The target, the S4 domain protein YaaA: MKNIEKVKISTEFIKLDQFLKWLAVVDSGSEAKEVILNGEVKVNGDVEKRRGRKIYPEYKVEVFDKIYVVE

The starting binder, a nanobody (VHH) of 119 residues: QVQLVESGGGLVQAGGSLRLSCAASGSISSFNQTGWYRQAPGKQRELVATINYEGSTIYADSVKGRFTISRDNAKNTVYLQMNSLKPEDTAVYYCRHLQLEYNELYDYWGQGTQVTVSS

A model of the two together, with the target as the first chain:
């Protein structure tokens, strides 16, 4: 049973707040900021509170009950 | 720049159906995700359904089995077929188009179309 979803990006990187919008996890930049600042997001295993964190290929982003691996 | 035009909203009896259309024009990127959000009076805007560039779909639990999102790439148009409508589906439905270009996420919203489901 996989709880991991692979996600493509067309760019060198995507900022974390934009990534959450791309995933449809959040509806707005304000919602993305709130989720991130509340400590709801892990990047490569560590809680990330910077909405501008650059997310590159092979990164793992965990939010709520889902894990996203960036391709 | 992308412009979105929604159509197909209206008044319908509970149990009825409506089909929403969202026609996109302008500089459309193939690396995109388009979908529908709705906002009922006194509620936050919520996701209804999305379809991405690979044809993968996401649905809100409240609409699964009743709503179907589809896309016609030749017309740059995304459709939401809404069946078995309920009064709680009453909301303004917004088309939203996301596309990734040049290290940027471009985020476009339509003006919305009203859907009213009477009992």
């Amino acid at each position: 049973m996989k709880n991991i979803e692979k996600v493509k990006i067309s760019t060198e990187f995507i900022k974390l707040d934009q990534f959450l919008k791309w995933l449809a996890v959040v509806d707005s930049g304000s919602e993305a900021k709130e989720v991130i600042l509340n400590g709801e997001v892990k990047v490569n295993g560590d809680v990330e509170k910077r909405r501008g964190r650059k997310i590159y290929p092979e990164y793992k982003v965990e939010v709520f009950d889902k894990i996203y691996v960036v391709e | 720049q992308v412009q979105l035009v929604e159509s197909g909203g209206g008044l319908v009896q509970a149990g009825g159906s409506l089909r929403l259309s969202c026609a996109a024009s302008g500089s459309i990127s193939s690396f995109n995700q388009t979908g529908w959000y709705r906002q009922a009076p006194g509620k936050q805007r919520e996701l209804v359904a999305t379809i991405n560039y690979e044809g993968s779909t996401i649905y809100a639990d409240s609409v699964k089995g009743r709503f179907t999102i589809s896309r016609d790439n030749a017309k740059n148009t995304v459709y939401l077929q809404m069946n078995s409508l309920k009064p709680e589906d009453t909301a303004v439905y917004y088309c939203r188009h996301l596309q990734l270009e040049y290290n940027e996420l471009y985020d476009y919203w339509g003006q919305g179309t009203q859907v009213t489901v009477s009992s």

The site on YaaA took in a strand from Glu5 to Ile9, the loop from Ser10 to Ile14, and a helical face made of Gln18, Lys21, Trp22 and Leu23. Ala24, Asp27 and Lys66 lay nearby. Numbering runs straight along each chain, so the nanobody positions follow no antibody scheme. All structures here were predicted, and the outcomes were computed from those models rather than measured. Each mutant was built on and compared with the best design so far, which I call the parent.

The first mutant changed the binder's Phe31 to Ser and Gln33 to Val, both in CDR1. The starting nanobody could not be placed reliably on the target, so neither old residue had known contacts. The pair was predicted to be helpful, and this mutant became the parent. Ser31 now hydrogen-bonded to the target's Ser10, while Val33 rested against Trp22. A small hydroxyl suits a polar loop and a compact hydrophobe suits an indole ring, but the two came together and neither could take the credit alone.

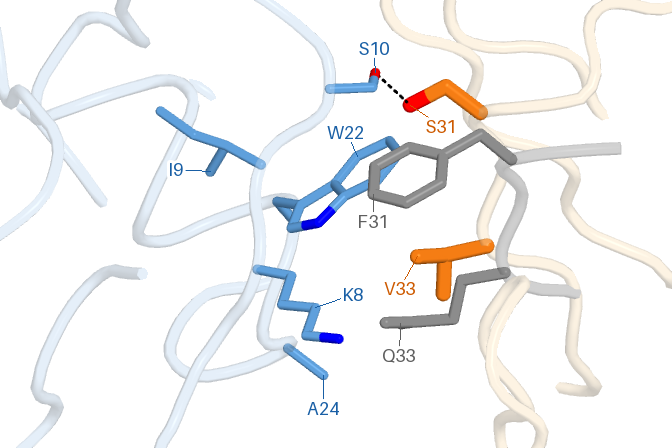
Phe31 to Ser and Gln33 to Val near the target's Ser10 and Trp22, with old side chains in gray, new ones in orange and target residues in blue. Here and below, any dashes link polar atoms that lie close in one sampled model; the discussion ignores those that don't recur across predictions.

Next came Asn52 to Thr in CDR2, together with Leu98 to Ala in CDR3. Asn52 had no lasting contact with the target, whereas Leu98 lay against its Lys21 and Trp22. This mutant was predicted to bind better, and both replacements were kept. Thr52 only grazed Leu23 and Ala98 only grazed Trp22, so the notable changes were elsewhere. Ser31 settled against Ser10, adding a hydrogen bond to that residue's backbone and another from its own backbone to Trp22. The binder's Tyr37 lost its hold on Asp27, but its Arg96 was no longer close to the like charge of Lys21. One reading is that less bulk at position 98 let the nanobody seat differently on the helix.

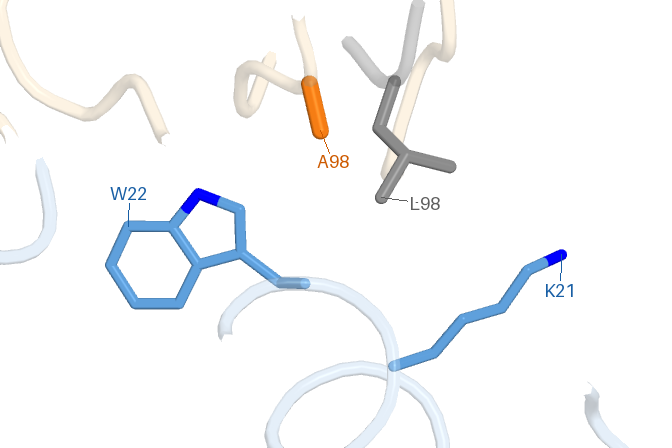
Leu98 to Ala, shown with the target's Lys21 and Trp22.

Ile58 to Asn altered a CDR2 residue that had brushed the target's Leu23, Ala24, Val25, Lys66 and Tyr68. The replacement was predicted to be helpful and was carried forward. Asn58 retained just a faint contact with Lys66. Meanwhile the binder lost the packing of Val33 against Leu23 and of Thr50 against Ala24, along with a hydrogen bond from Ser56 to Glu5. Those losses did not explain the gain, though a polar side chain may simply suit a mostly exposed position.

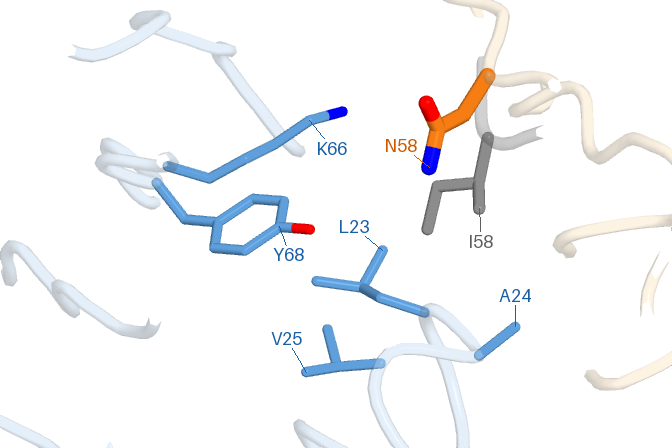
Ile58 to Asn, with Leu23, Ala24, Val25, Lys66 and Tyr68 of the target.

Thr34 to Asn involved a CDR1 residue that made no consistent contact with YaaA. Better binding was predicted, so Asn34 joined the parent. It stayed off the target too, yet two hydrogen bonds appeared from CDR3: Arg96 reached the backbone of Trp22, and the backbone of Ala98 also bonded to Trp22. The effect was presumably indirect, perhaps through the way CDR1 and CDR3 sat against each other.

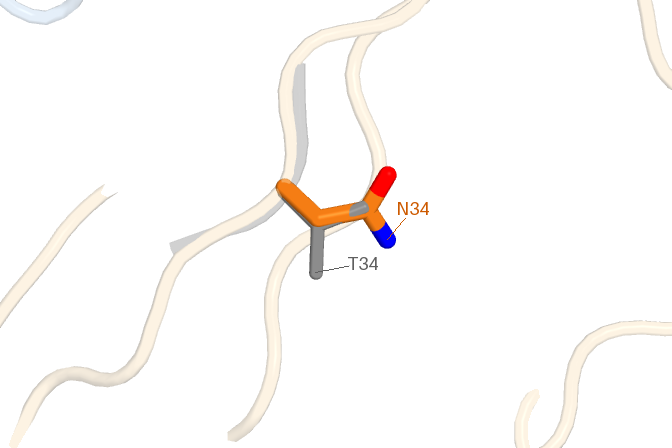
Thr34 to Asn, with no target residue near enough to be drawn.

The following mutant combined Ser31 to His with Glu101 to Pro. Ser31 had been bonded to the target's Ser10 and, through its backbone, to Trp22, while Glu101 in CDR3 only skimmed Thr11. The combination was predicted to be very harmful, and the parent was retained. No trustworthy binding arrangement emerged, which left no new contacts to inspect. Histidine could have crowded Ser10, or proline could have distorted CDR3, and this mutant could not separate the two.

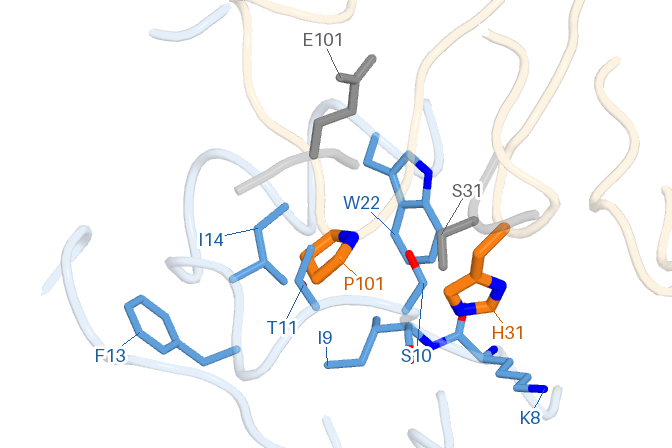
Ser31 to His and Glu101 to Pro, with the mutant laid onto the parent's pose beside the target's Ser10, Thr11 and Trp22.

Ser31 to Ile was then tried alone, again replacing the residue that bonded to Ser10 and Trp22. The mutant was predicted to bind much worse and was dropped. Ile31 made nonpolar contact with the target's Ile9, Ser10 and Trp22, but all the hydrogen bonds of that position were gone. Extra hydrophobic surface was apparently a poor trade here, probably because a branched side chain covered polar groups that it could not satisfy.

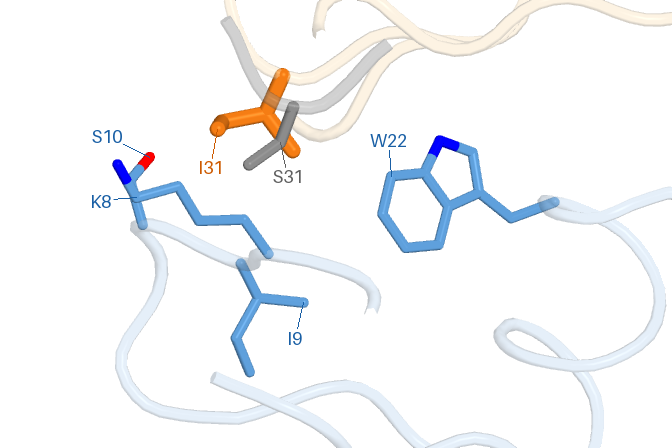
Ser31 to Ile among the target's Lys8, Ile9, Ser10 and Trp22.

Thr50 to Pro changed a CDR2 residue that lightly touched the target's Ala24. It was predicted to be harmless but no improvement, so the parent kept its threonine. Pro50 sat more fully against Ala24. The small nonpolar ring seemed to fit, although any benefit may have been offset by proline's constraint on the backbone.

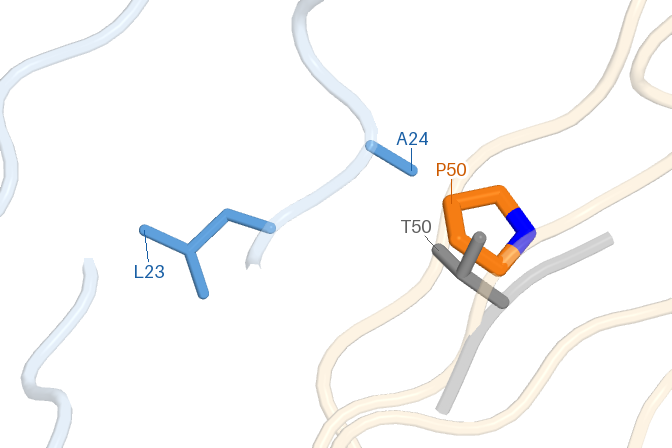
Thr50 to Pro next to Leu23 and Ala24 of the target.

Ser30 to Gln was paired with Arg96 to Lys. Ser30 in CDR1 had only a glancing contact with the target's Ser10, while Arg96 hydrogen-bonded to the backbone of Lys21 and Trp22. Far worse binding was predicted, and neither replacement was kept. Both new residues failed to hold the target, though the binder's Asn103 picked up a hydrogen bond to Thr11. Position 96 was the likelier culprit, since it had more to lose. Arginine's broad guanidinium can engage neighboring carbonyls at the end of a helix, whereas lysine offers the same charge with less reach and a different geometry.

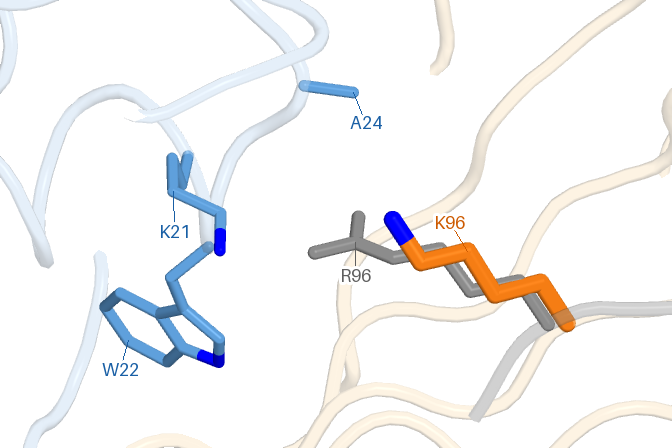
Arg96 to Lys, with the target's Lys21, Trp22 and Ala24.

Ser31 to Gly removed the side chain from the position bonded to the target's Ser10 and Trp22. This was predicted to be harmful, though less so than isoleucine had been, and Ser31 stayed. Gly31 made only marginal contact with those two residues and formed no hydrogen bonds to them. Being small was therefore not enough, and the serine hydroxyl itself seemed to matter. Glycine may also have loosened the loop.

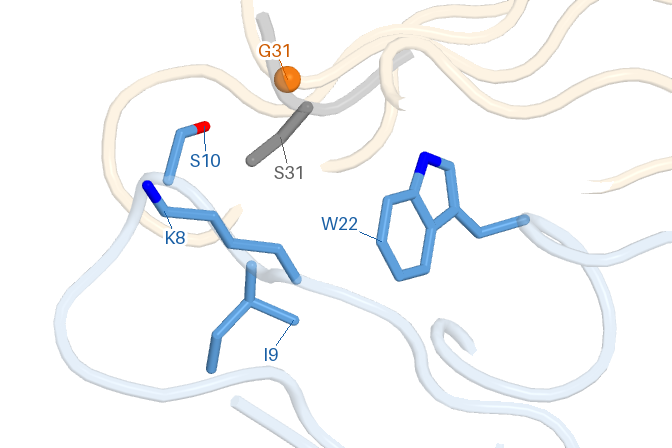
Ser31 to Gly, shown with Lys8, Ile9, Ser10 and Trp22 of the target.

Arg96 to Leu was a single replacement of the residue that held the backbone of the target's Lys21 and Trp22. The prediction was that it would bind far worse, and it went no further. The complex could no longer be modelled with any certainty. Leucine's side chain cannot donate a hydrogen bond, so this result, taken with the lysine mutant, suggested that arginine's grip on the helix backbone helped fix the whole orientation.

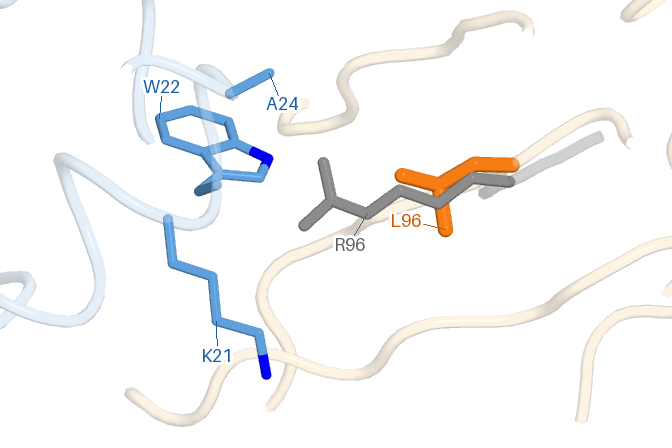
Arg96 to Leu alongside the target's Lys21, Trp22 and Ala24.

With Thr50 to Tyr, the residue that grazed the target's Ala24 became a large aromatic. The replacement was predicted to be strongly harmful and was discarded. Tyr50 did lie against Ala24 and even hydrogen-bonded to Glu5, but the backbone bond from the binder's Ser31 to Trp22 disappeared. Since the smaller proline had been tolerated, the ring probably pushed the nanobody out of its seat, costing more than the new contacts returned.

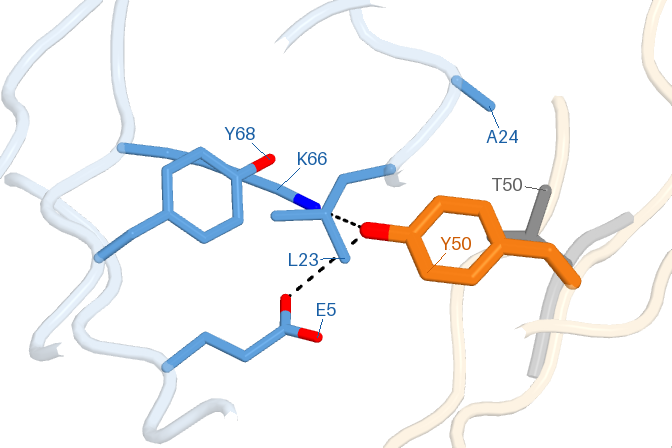
Thr50 to Tyr, with Glu5, Leu23, Ala24, Lys66 and Tyr68 of the target.

Another mutant carried Ser31 to Tyr and Asn103 to His. Ser31 had its bonds to Ser10 and Trp22, and Asn103 in CDR3 bonded to the backbone of the target's Glu12 and Phe13 while leaning on Phe13. It was predicted to bind worse, leaving the parent in place. Tyr31 spread across Lys8, Ile9 and Ser10 and preserved the backbone bond to Trp22, but it made no hydrogen bond to Ser10. His103 lay against Glu12 and Phe13, bonding to the former and to the backbone of the latter. With that loop still engaged, the missing Ser10 bonds looked the more plausible cause, although histidine could have contributed in either direction.

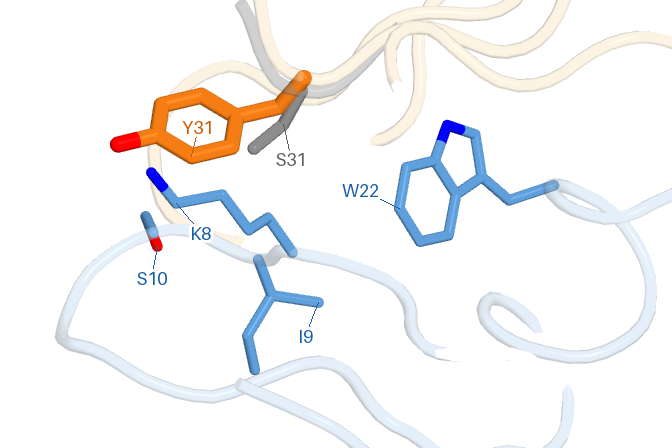
Ser31 to Tyr beside the target's Lys8, Ile9, Ser10 and Trp22.

Ser31 to His, Val33 to Asn and Ala98 to Leu were then made together. In the parent all three touched the target's Trp22: Ser31 and Ala98 through backbone hydrogen bonds, and Val33 by packing that once more extended to Leu23. Ser31 also held Ser10. The set was predicted to be very harmful, and none of it was carried forward. His31 touched Ser10 without bonding, Asn33 lay against Trp22 and bonded to its backbone, and Leu98 contacted Trp22 without the bond that alanine had made. The binder's Arg96 left the backbone of Lys21 and Trp22 for that of Asp27 and came near the positive charge of Lys21. Ser56 also left Glu5, while Leu100 met Thr11. The interface appeared to have shifted, and no single replacement could be blamed.

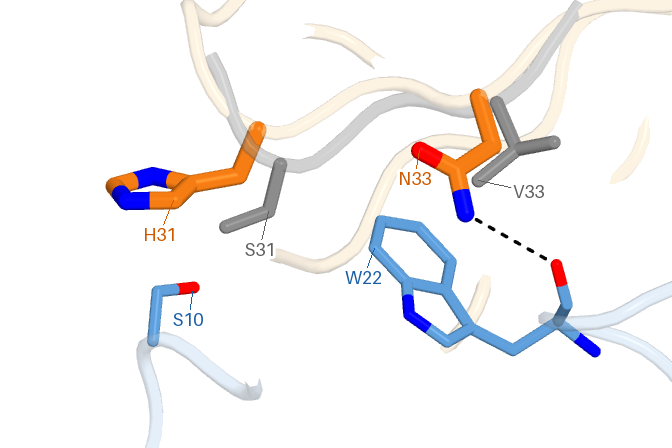
Ser31 to His and Val33 to Asn near the target's Ser10 and Trp22, with the parent laid onto the mutant's pose.

The next mutant brought together Thr50 to Val, Leu100 to Ile and Glu101 to Lys. Thr50 had skimmed the target's Ala24, Leu100 in CDR3 had nestled against Ile9, Ile14 and Trp22, and Glu101 had brushed Thr11. These replacements were predicted to be helpful as a group, making this the new parent. Val50 fitted against Ala24, and Ile100 kept the leucine's partners while adding Thr11. Lys101 remained at the fringe of Thr11. The binder's Asn103 gained a hydrogen bond to Thr11, and Ser31 lost some packing against Ser10 but kept its bonds. A closer hydrophobic fit at nearly unchanged size was a reasonable explanation, though an effect of the charge reversal could not be excluded.

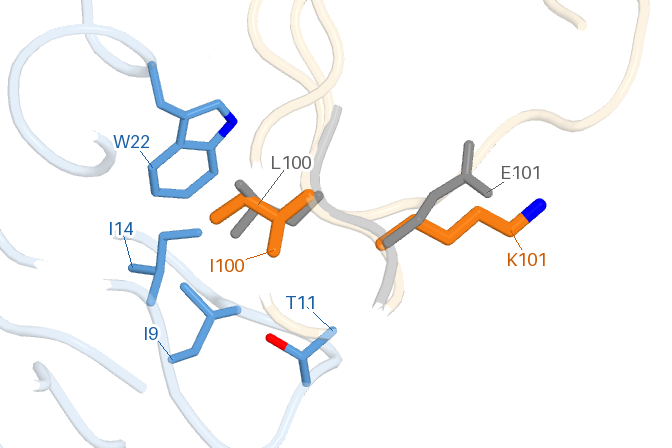
Leu100 to Ile and Glu101 to Lys, with the target's Ile9, Thr11, Ile14 and Trp22.

Ser30 to Asp put a negative charge where the binder had just reached the target's Ser10. It was predicted to be harmless, with binding about unchanged, and was not adopted. Asp30 made no persistent contact. Position 30 thus seemed peripheral, which supported the idea that the earlier Gln30 and Lys96 mutant had suffered mainly from losing arginine.

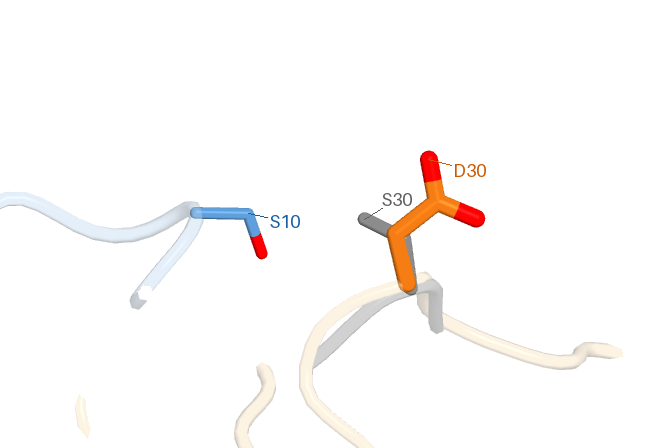
Ser30 to Asp near Ser10 of the target.

Ala98 to Leu, on its own, restored the starting residue at a position whose backbone bonded to the target's Trp22. Much worse binding was predicted, so alanine stayed. Leu98 pressed against Trp22 but lacked the hydrogen bond. The binder's Arg96 also lost its bond to the backbone of Lys21 and again sat near that residue's positive charge. Leucine's bulk probably held CDR3 too far off the helix, which fitted both the early gain when it was removed and the loss in the triple mutant containing it.

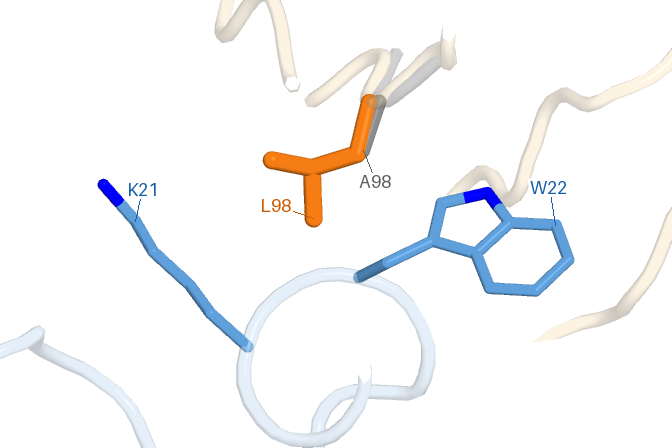
Ala98 to Leu with the target's Lys21 and Trp22.

The best design overall was the parent that had gained Val50, Ile100 and Lys101, on top of Ser31, Val33, Asn34, Thr52, Asn58 and Ala98. It was predicted to bind far better than the starting nanobody, and its interface was modelled with confidence.

Its sequence: QVQLVESGGGLVQAGGSLRLSCAASGSISSSNVNGWYRQAPGKQRELVAVITYEGSTNYADSVKGRFTISRDNAKNTVYLQMNSLKPEDTAVYYCRHAQIKYNELYDYWGQGTQVTVSS

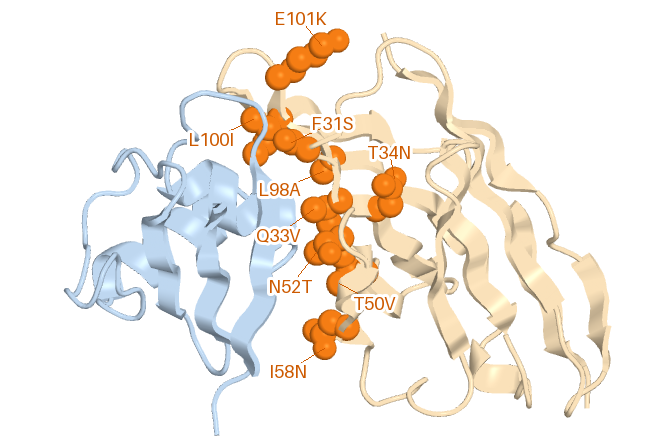
The whole final complex, with the target in pale blue, the binder in pale orange and the side chains that differ from the start as orange spheres.

As for what YaaA wanted, the predictions favored a binder fitted closely around the target's Trp22 and pinned by hydrogen bonds on either side. The best-supported binder positions were 31, 96 and 98. Position 31 called for serine, whose hydroxyl suited Ser10 and the backbone of Lys8 and Ser10. Position 96 called for arginine to reach the backbone of Lys21, and position 98 for a side chain as small as alanine's, leaving its own backbone able to bond to Trp22.

Around these, the models favored modest aliphatic side chains, though these were only introduced in combinations: Val33 against the target's Trp22 and Leu23, Val50 against Ala24, and Ile100 among Ile9, Thr11, Ile14 and Trp22. The binder's Asn103 supplied polar contacts to the loop from Thr11 to Phe13. Other binder residues contributed without ever being varied. Glu54 lay against Val7 and bonded to the backbone of Lys8, Glu104 bonded to Gln18, Leu105 covered Gln18, Lys21 and Trp22, and Asp107 formed a salt bridge with Lys21. Away from the main contacts, asparagine was preferred at 34 and 58, and position 30 tolerated aspartate.

The predictions argued against bulk at binder positions 31, 50 and 98, glycine at 31, and giving up the arginine at 96. Larger side chains often added contacts with this target, but where they displaced the hydrogen bonds to Ser10, Lys21 or Trp22, predicted binding fell.